# A nanobody against an EthD domain-containing protein

The target is an EthD domain-containing protein from Actinomycetes. Its binding site combines a helical face with a neighbouring strand.

Target sequence: MYRIVVNYHHPEDPQAFLEYYRTTHAPLAKNLSGLSNYTWGVAESLDGSQPPYFVSAVLDWPSKEAALADLGSAEGQAASADMANFAQAGASMYALDLETVV

Starting nanobody (VHH) sequence: EVQLVESGGGVVQPGRSLRLSCAASGFTDSDYWTHWVRQAPGKGLEWIGNIKDDGSTNYNPSLKSLVTISRDDSTNTLYLQMNSLRAEDTAIYYCARWDIIGSDGGVLRFYWGKGTLVTVSS

Predicted starting complex, target first:
Amino acid sequence: MYRIVVNYHHPEDPQAFLEYYRTTHAPLAKNLSGLSNYTWGVAESLDGSQPPYFVSAVLDWPSKEAALADLGSAEGQAASADMANFAQAGASMYALDLETVV
Amino acid sequence: EVQLVESGGGVVQPGRSLRLSCAASGFTDSDYWTHWVRQAPGKGLEWIGNIKDDGSTNYNPSLKSLVTISRDDSTNTLYLQMNSLRAEDTAIYYCARWDIIGSDGGVLRFYWGKGTLVTVSS
């Protein structure tokens, strides 16, 4: 299973970010036809300090090939372009080829 | 130094055509996408489409009958051809570059031009 993690940096207006992400971006991005799973959440640090990122999104595909096909598609390009509407503070992204323990 | 410079904006009458240009420089990677995006007054950014260095294109489905994106490899210039312009096409038009996959260090970076204003008005 192939996972992409998107870590969004802290925005100027967190409430506008969350409203846009929930109502516009996430519905748009879920149209990636190869997705196995798509979740996101507001980060918190276990010690109560400010976490290094505001929101993490986690997208799963059955394989790396399926993920790359979605990201290169018109739907994937449109979803990445939509990040400019809410992610002005930027994002950091990385991928994992997952190993299952339990 | 990475630069994107748009040109060709101005006032145009409804029903006319306009071609915008984007001069790109300072990018060292190959196999990259360059995007056209617009922002109408009081609105969010609307993605128009993109073009890859091999000439491949993607378009926003709602706009693809009205626009054509092309490039000139010899000048490293991209074009946005817009036809049958309407008042709702009034916007600042930007060219932009970002890397979705294969970014070193995993940092997504957005590069924007200054924009060129297109006003469609009688």
């Amino acid at each position: 299973m192939y996972r992409i993690v998107v870590n969004y940096h802290h925005p100027e207006d967190p409430q506008a970010f969350l409203e846009y992400y929930r109502t516009t971006h996430a519905p748009l991005a879920k149209n990636l036809s190869g997705l196995s799973n798509y979740t996101w959440g507001v980060a918190e640090s276990l010690d109560g300090s400010q976490p290094p990122y505001f929101v993490s999104a986690v997208l799963d595909w059955p394989s790396k090939e399926a993920a790359l096909a979605d990201l290169g598609s018109a739907e994937g390009q449109a979803a990445s372009a939509d990040m400019a509407n809410f992610a002005q503070a930027g994002a950091s992204m990385y991928a994992l080829d997952l190993e299952t323990v339990v | 130094e990475v630069q994107l410079v748009e040109s060709g904006g101005g006032v145009v009458q409804p029903g006319r055509s306009l071609r915008l240009s984007c001069a790109a420089s300072g990018f060292t990677d190959s196999d990259y996408w360059t995007h056209w995006v617009r922002q109408a007054p009081g609105k969010g950014l609307e993605w128009i489409g993109n073009i890859k260095d091999d000439g491949s294109t993607n378009y926003n489905p709602s706009l693809k009958s009205l626009v054509t994106i092309s490039r000139d490899d010899s000048t490293n210039t991209l074009y946005l051809q817009m036809n049958s312009l309407r008042a709702e096409d009034t916007a600042i038009y930007y060219c932009a570059r970002w890397d979705i996959i294969g970014s070193d260090g995993g940092v997504l970076r957005f590069y924007w031009g200054k924009g060129t204003l297109v006003t469609v008005s009688s």

The target's helical face runs roughly from Gly72 to Asn85, with Gln77 and Met83 standing among mostly small residues. Its strand residues Ala91, Ser92 and Met93 also belong to the site, as do Val6 and the loop residue His9. Numbering is sequential along each chain and follows no antibody scheme.

All structures and outcomes here are computed from models of the interface, and none is measured. The starting nanobody, which cannot be placed reliably on the target, serves as the first lead.

## Trial 1: arginine in place of Ile101

This CDR3 mutation greatly improves predicted binding, and the variant becomes the current lead. The nanobody now adopts a defined pose. Arg101 only grazes target Met93, however, so its contacts do not explain the gain.

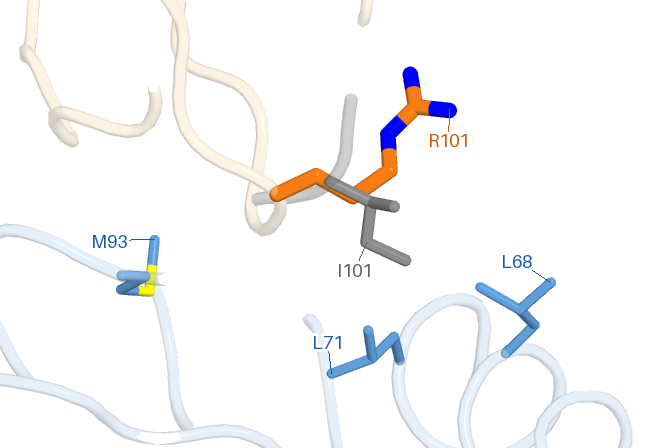
Arginine (orange) in place of Ile101 (gray), with target Leu68, Leu71 and Met93 (blue). Throughout, dashed lines are the polar contacts of just the one model drawn; the text follows the consensus of the predictions, so the two can differ.

## Trial 2: phenylalanine in place of Arg101

Predicted binding is reduced, so arginine stays. Phe101 lies against target Ile4 and Leu71, while neighbouring binder Ile100 leaves target Leu71 and Gly76 for Met93. The new hydrophobic contacts may not repay that rearrangement.

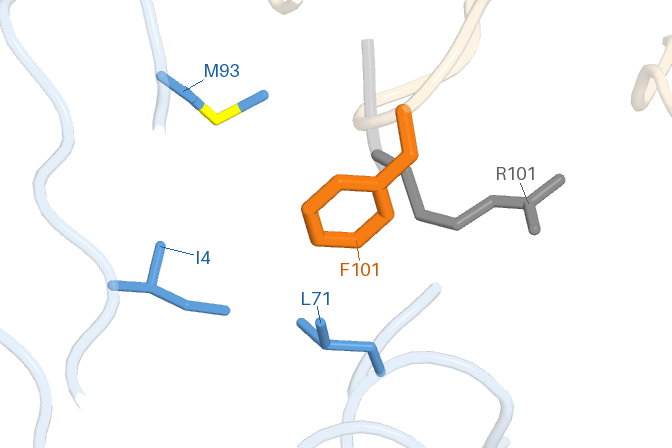
Phenylalanine in place of Arg101, with target Ile4, Leu71 and Met93.

## Trial 3: phenylalanine in place of Arg101, proline in place of Leu108

The modelled interface deteriorates sharply, and no reliable pose remains. In the current lead, Leu108 rests on target Met83 and forms a backbone hydrogen bond with target Ala91. Proline lacks an amide hydrogen and could disrupt such pairing, although its effect is not isolated here.

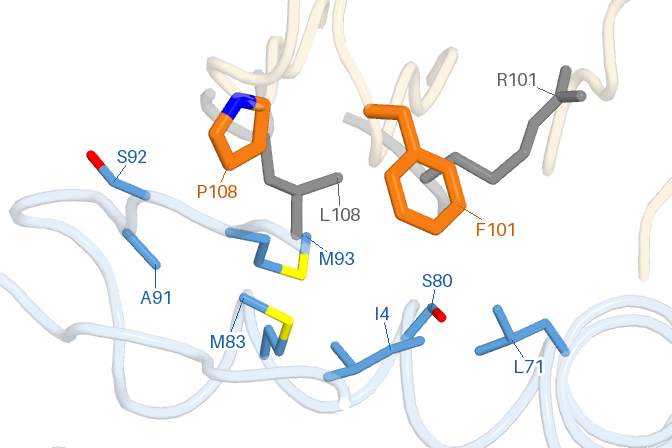
Phe101 and Pro108 mutations, with target Ile4, Leu71, Met83 and Ala91.

## Trial 4: leucine in place of Tyr59, phenylalanine in place of Gly102, tyrosine in place of Gly106, alanine in place of Val107

Together these greatly reduce predicted binding. Tyr106 loses glycine's backbone hydrogen bond to target Met93, a plausible cause. The other positions have little contact before or after: Phe102 brushes target Ala95, Ala107 brushes target Ser92, and Leu59 makes no lasting contact.

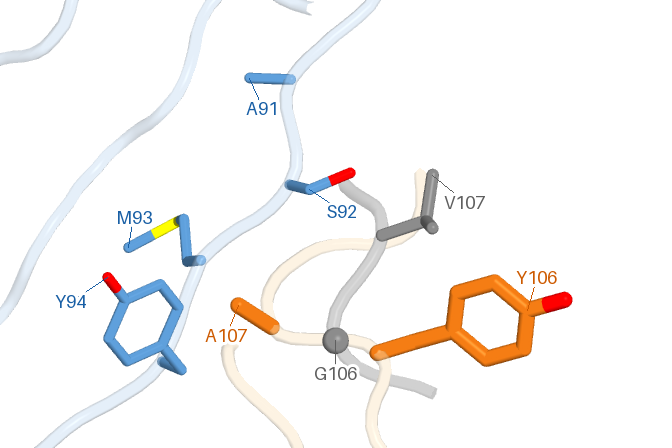
Tyr106 and Ala107 mutations, with target Ala91 through Tyr94.

## Trial 5: tyrosine in place of Asn50, leucine in place of Asn58, histidine in place of Arg101, alanine in place of Phe110

Predicted binding falls steeply, and the pose becomes uncertain. In the current lead's CDR2, Asn50 hydrogen-bonds to target Gln77 and Asn58 to the backbone of target Gly72, while Phe110 in CDR3 covers target Ala84. Disturbing several helix contacts at once probably matters, but no single mutation can be blamed.

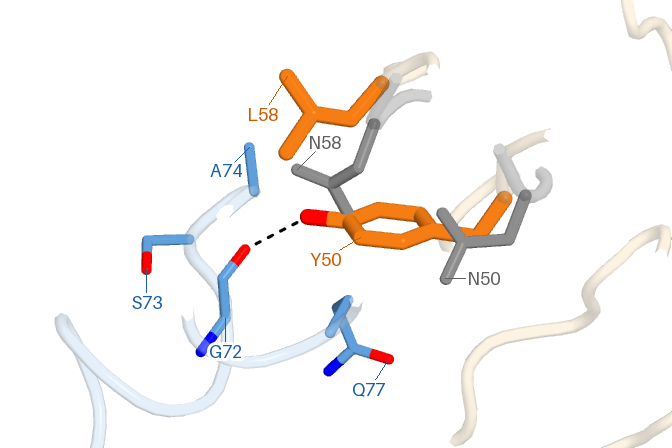
Tyr50 and Leu58 mutations, with target Gly72, Ser73, Ala74 and Gln77.

## Trial 6: phenylalanine in place of Trp98, aspartate in place of Gly105, glutamate in place of Val107, isoleucine in place of Leu108

The modelled interface improves, and all four CDR3 mutations carry forward. Where valine only skimmed the strand, Glu107 packs against target Ser92 and hydrogen-bonds to target His9, a natural partner for a carboxylate. Ile108 keeps the backbone bond and extends its packing from target Met83 to Ala91 and Met93.

These gains may outweigh the losses. Phe98 still meets target Ala81 but gives up tryptophan's hydrogen bond to Ser80, and binder Ile100 and Phe110 release target Gly76 and Ala84, respectively. Asp105 has no stable partner.

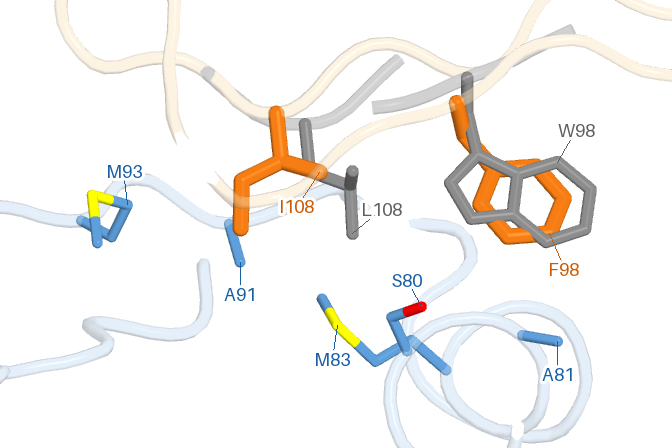
Phe98 and Ile108 mutations, with target Ser80, Ala81, Met83, Ala91 and Met93.

## Trial 7: leucine in place of Asp29, tyrosine in place of Trp33

Predicted binding is improved, and both CDR1 mutations join the current lead. Tyr33 lies on target Gln77 as tryptophan did, and position 29 makes no steady contact either way. Any benefit appears indirect: binder Trp47 now reaches target Ala74, and binder Lys52 packs against target Gly72 and hydrogen-bonds to its backbone.

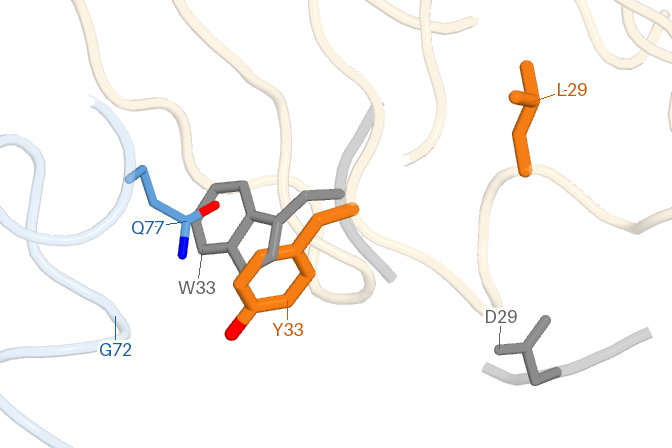
Leu29 and Tyr33 mutations, with target Gly72 and Gln77.

## Trial 8: leucine in place of Tyr33

With leucine here, predicted binding is greatly reduced. Leu33 scarcely reaches target Gln77, binder Lys52 lets go of target Gly72, and binder Asn58 stops packing against target Ala74. A broad aromatic ring may both cover the glutamine and support CDR2.

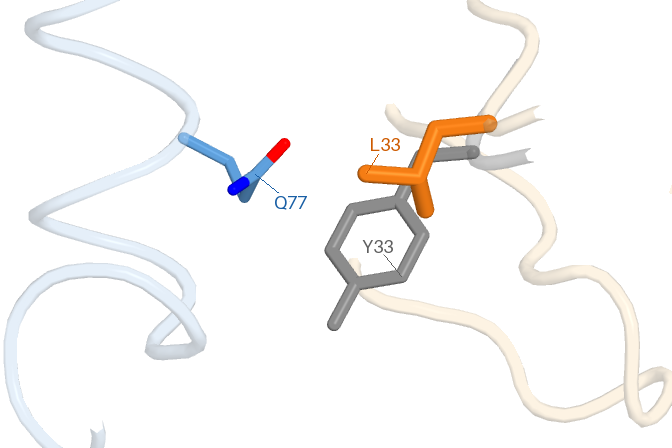
Leucine in place of Tyr33, with target Gln77.

## Trial 9: valine in place of Gly106

The modelled interface deteriorates severely, leaving no dependable pose. Gly106 pairs its backbone with target Met93. A branched side chain probably crowds the strand or disfavours a conformation that glycine adopts easily, consistent with the bond's loss under tyrosine.

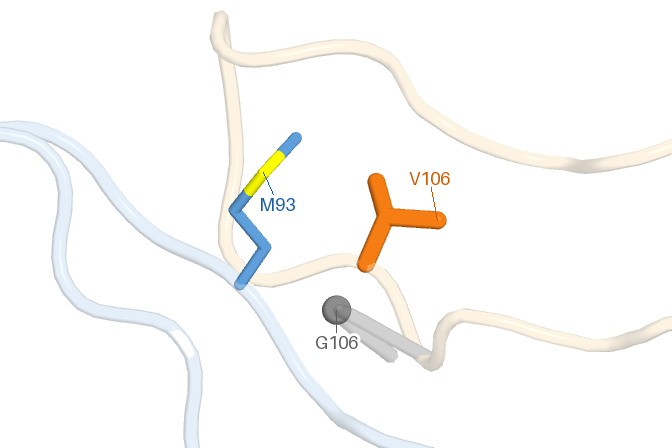
Valine in place of Gly106, with target Met93.

## Trial 10: histidine in place of Tyr33, tryptophan in place of Phe98

This pair greatly reduces predicted binding. The smaller His33 only grazes target Gln77, whereas Trp98 preserves the contact with target Ala81. The resemblance to Leu33 points toward position 33 without proving it responsible.

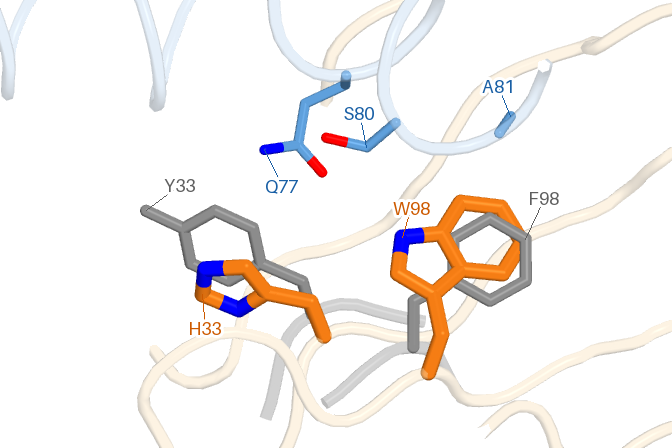
His33 and Trp98 mutations, with target Gln77, Ser80 and Ala81.

## Trial 11: tryptophan in place of Tyr33, phenylalanine in place of Arg101, alanine in place of Ile108, histidine in place of Phe110

A large drop in predicted binding follows. Ala108 retains its backbone bond but no longer packs against target Met83 or Ala91, and His110 only brushes the Met83 that phenylalanine covered. Uncovering this hydrophobic patch may cost more than Trp33 gains at target Gly72 and Phe101 at target Ile4, Met93 and Tyr94.

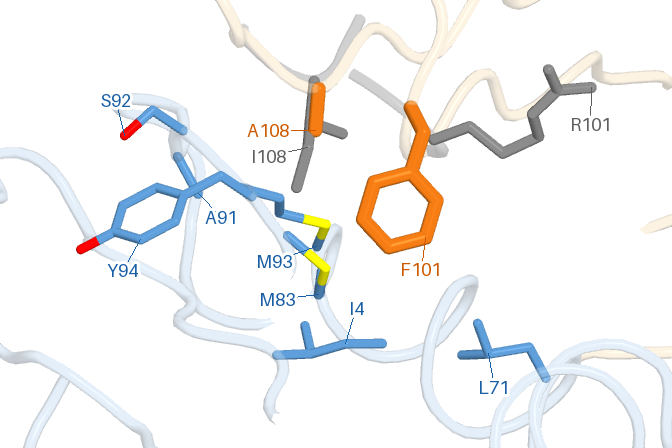
Phe101 and Ala108 mutations, with target Ile4, Met83, Ala91, Met93 and Tyr94.

## Trial 12: leucine in place of Asn50, isoleucine in place of both Phe98 and Gly106, valine in place of Phe110

Predicted binding is much reduced, and the nanobody cannot be placed with confidence. Leu50 cannot reproduce the side-chain hydrogen bond to target Gln77, and the rings against target Ala81 and Met83 disappear. Given the result with Val106, losing the glycine might alone suffice.

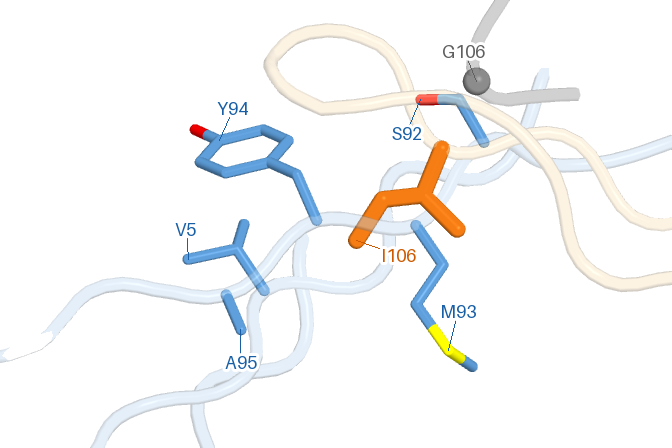
Isoleucine in place of Gly106, overlaid on the current lead's pose, with target Val5 and Ser92 through Ala95.

## Trial 13: tryptophan in place of Tyr33, leucine in place of Phe98, phenylalanine in place of Arg101, lysine in place of Arg109

Predicted binding is essentially unchanged, and the current lead stays. Trp33 and Leu98 maintain packing against target Gln77 and Ala81, respectively, while position 109 remains without a steady partner. Phe101 gains target Leu71 and Met93, and binder His35 hydrogen-bonds to target Gln77, yet these additions bring no net advantage.

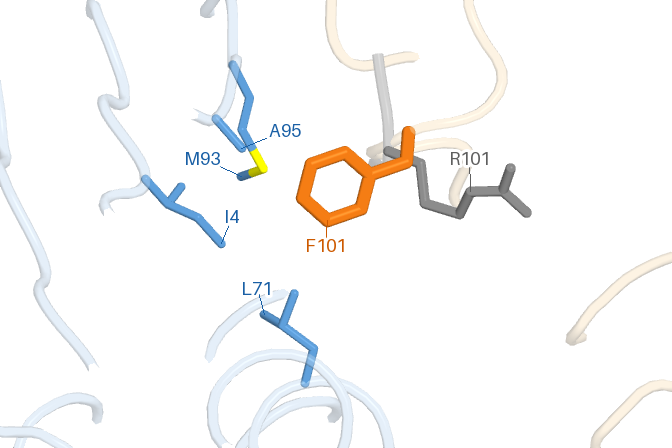
Phenylalanine in place of Arg101, with target Ile4, Leu71, Met93 and Ala95.

## Trial 14: aspartate in place of Lys52, tryptophan in place of Phe98, valine in place of Glu107, glutamate in place of Arg109

The modelled interface deteriorates markedly. Asp52, shorter and unable to donate lysine's hydrogen bond, loses target Gly72, while Val107 loses the bond to target His9. Trp98 regains its bond to target Ser80, apparently too little to compensate. Glu109 makes no lasting contact.

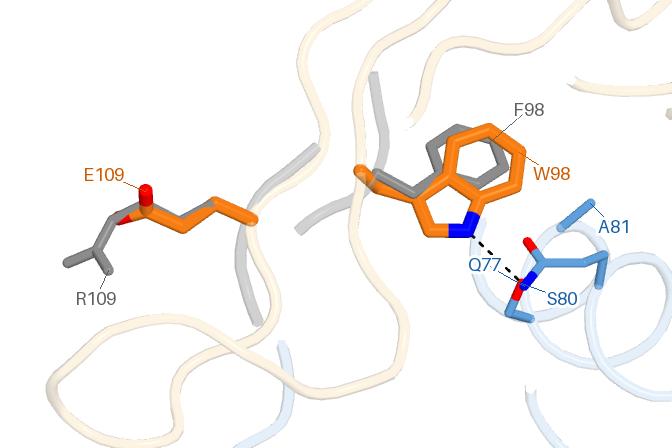
Trp98 and Glu109 mutations, with target Gln77, Ser80 and Ala81.

## Trial 15: tryptophan in place of Tyr33

The swap leaves predicted binding about the same, and tyrosine is retained. Trp33 covers target Gln77 and also meets Gly72, so either large ring seems adequate. This suggests that Leu29 contributed in trial 7, although no direct contact explains how.

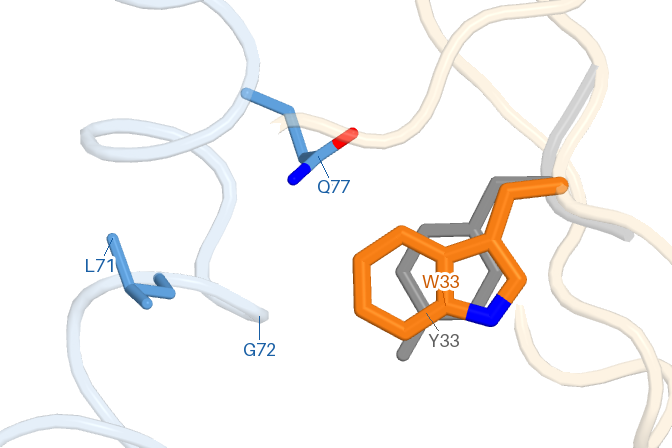
Tryptophan in place of Tyr33, with target Leu71, Gly72 and Gln77.

## Trial 16: tryptophan in place of Phe98, proline in place of Glu107

Predicted binding is sharply reduced. Trp98 hydrogen-bonds to target Ser80, but Pro107 loses target His9 and only skims Ser92, and binder Gly106 loses its backbone bond to target Met93. Proline plausibly distorts the paired segment, though a cost from tryptophan cannot be excluded.

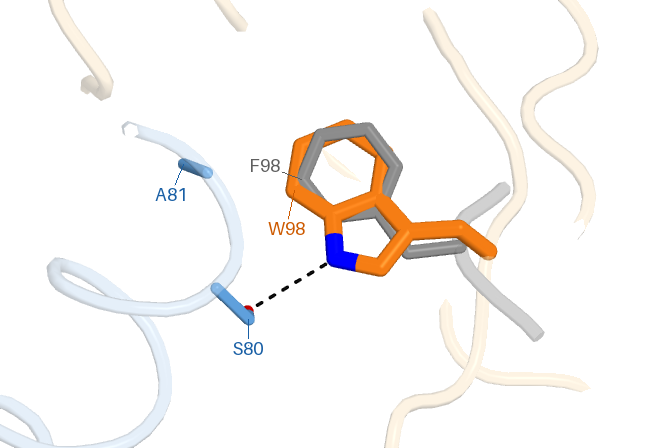
Tryptophan in place of Phe98, with target Ser80 and Ala81.

## The final design and what the target wants

The best design is that of trial 7, with a confidently modelled interface and far better predicted binding than the start. It carries Leu29, Tyr33, Phe98, Arg101, Asp105, Glu107 and Ile108.

Final sequence: EVQLVESGGGVVQPGRSLRLSCAASGFTLSDYYTHWVRQAPGKGLEWIGNIKDDGSTNYNPSLKSLVTISRDDSTNTLYLQMNSLRAEDTAIYYCARFDIRGSDDGEIRFYWGKGTLVTVSS

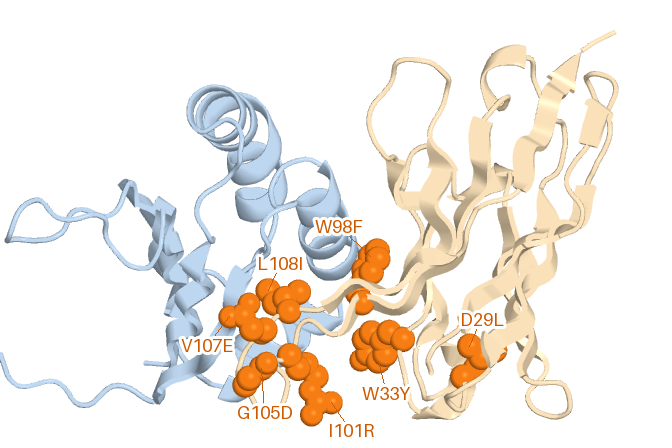
The final complex, with the target pale blue, the nanobody pale orange and mutated side chains as orange spheres.

Along the target's strand, the predictions favour backbone pairing of binder Gly106 with target Met93 and binder Ile108 with target Ala91. Between them, they favour a glutamate that reaches target His9. Substantial hydrophobic side chains at binder positions 108 and 110 cover target Met83.

On the helical face, they favour tyrosine or tryptophan at binder position 33 over target Gln77. Binder Asn50, Lys52 and Asn58 supply hydrogen bonds to that glutamine and the backbone around target Gly72. Nonpolar binder residues cover the small side chains: Phe98 and Ile100 meet target Ala81 and Ser80, and framework Leu45, Trp47 and Trp112 lie on the helix's alanines, though only position 98 among these is varied. Arginine is favoured at binder position 101 despite having no steady final contact.

The predictions argue against a bulky residue at binder position 106, smaller side chains at 33, and combinations that put proline at 107 or 108, uncover target Met83 or strip CDR2 of its hydrogen bonds.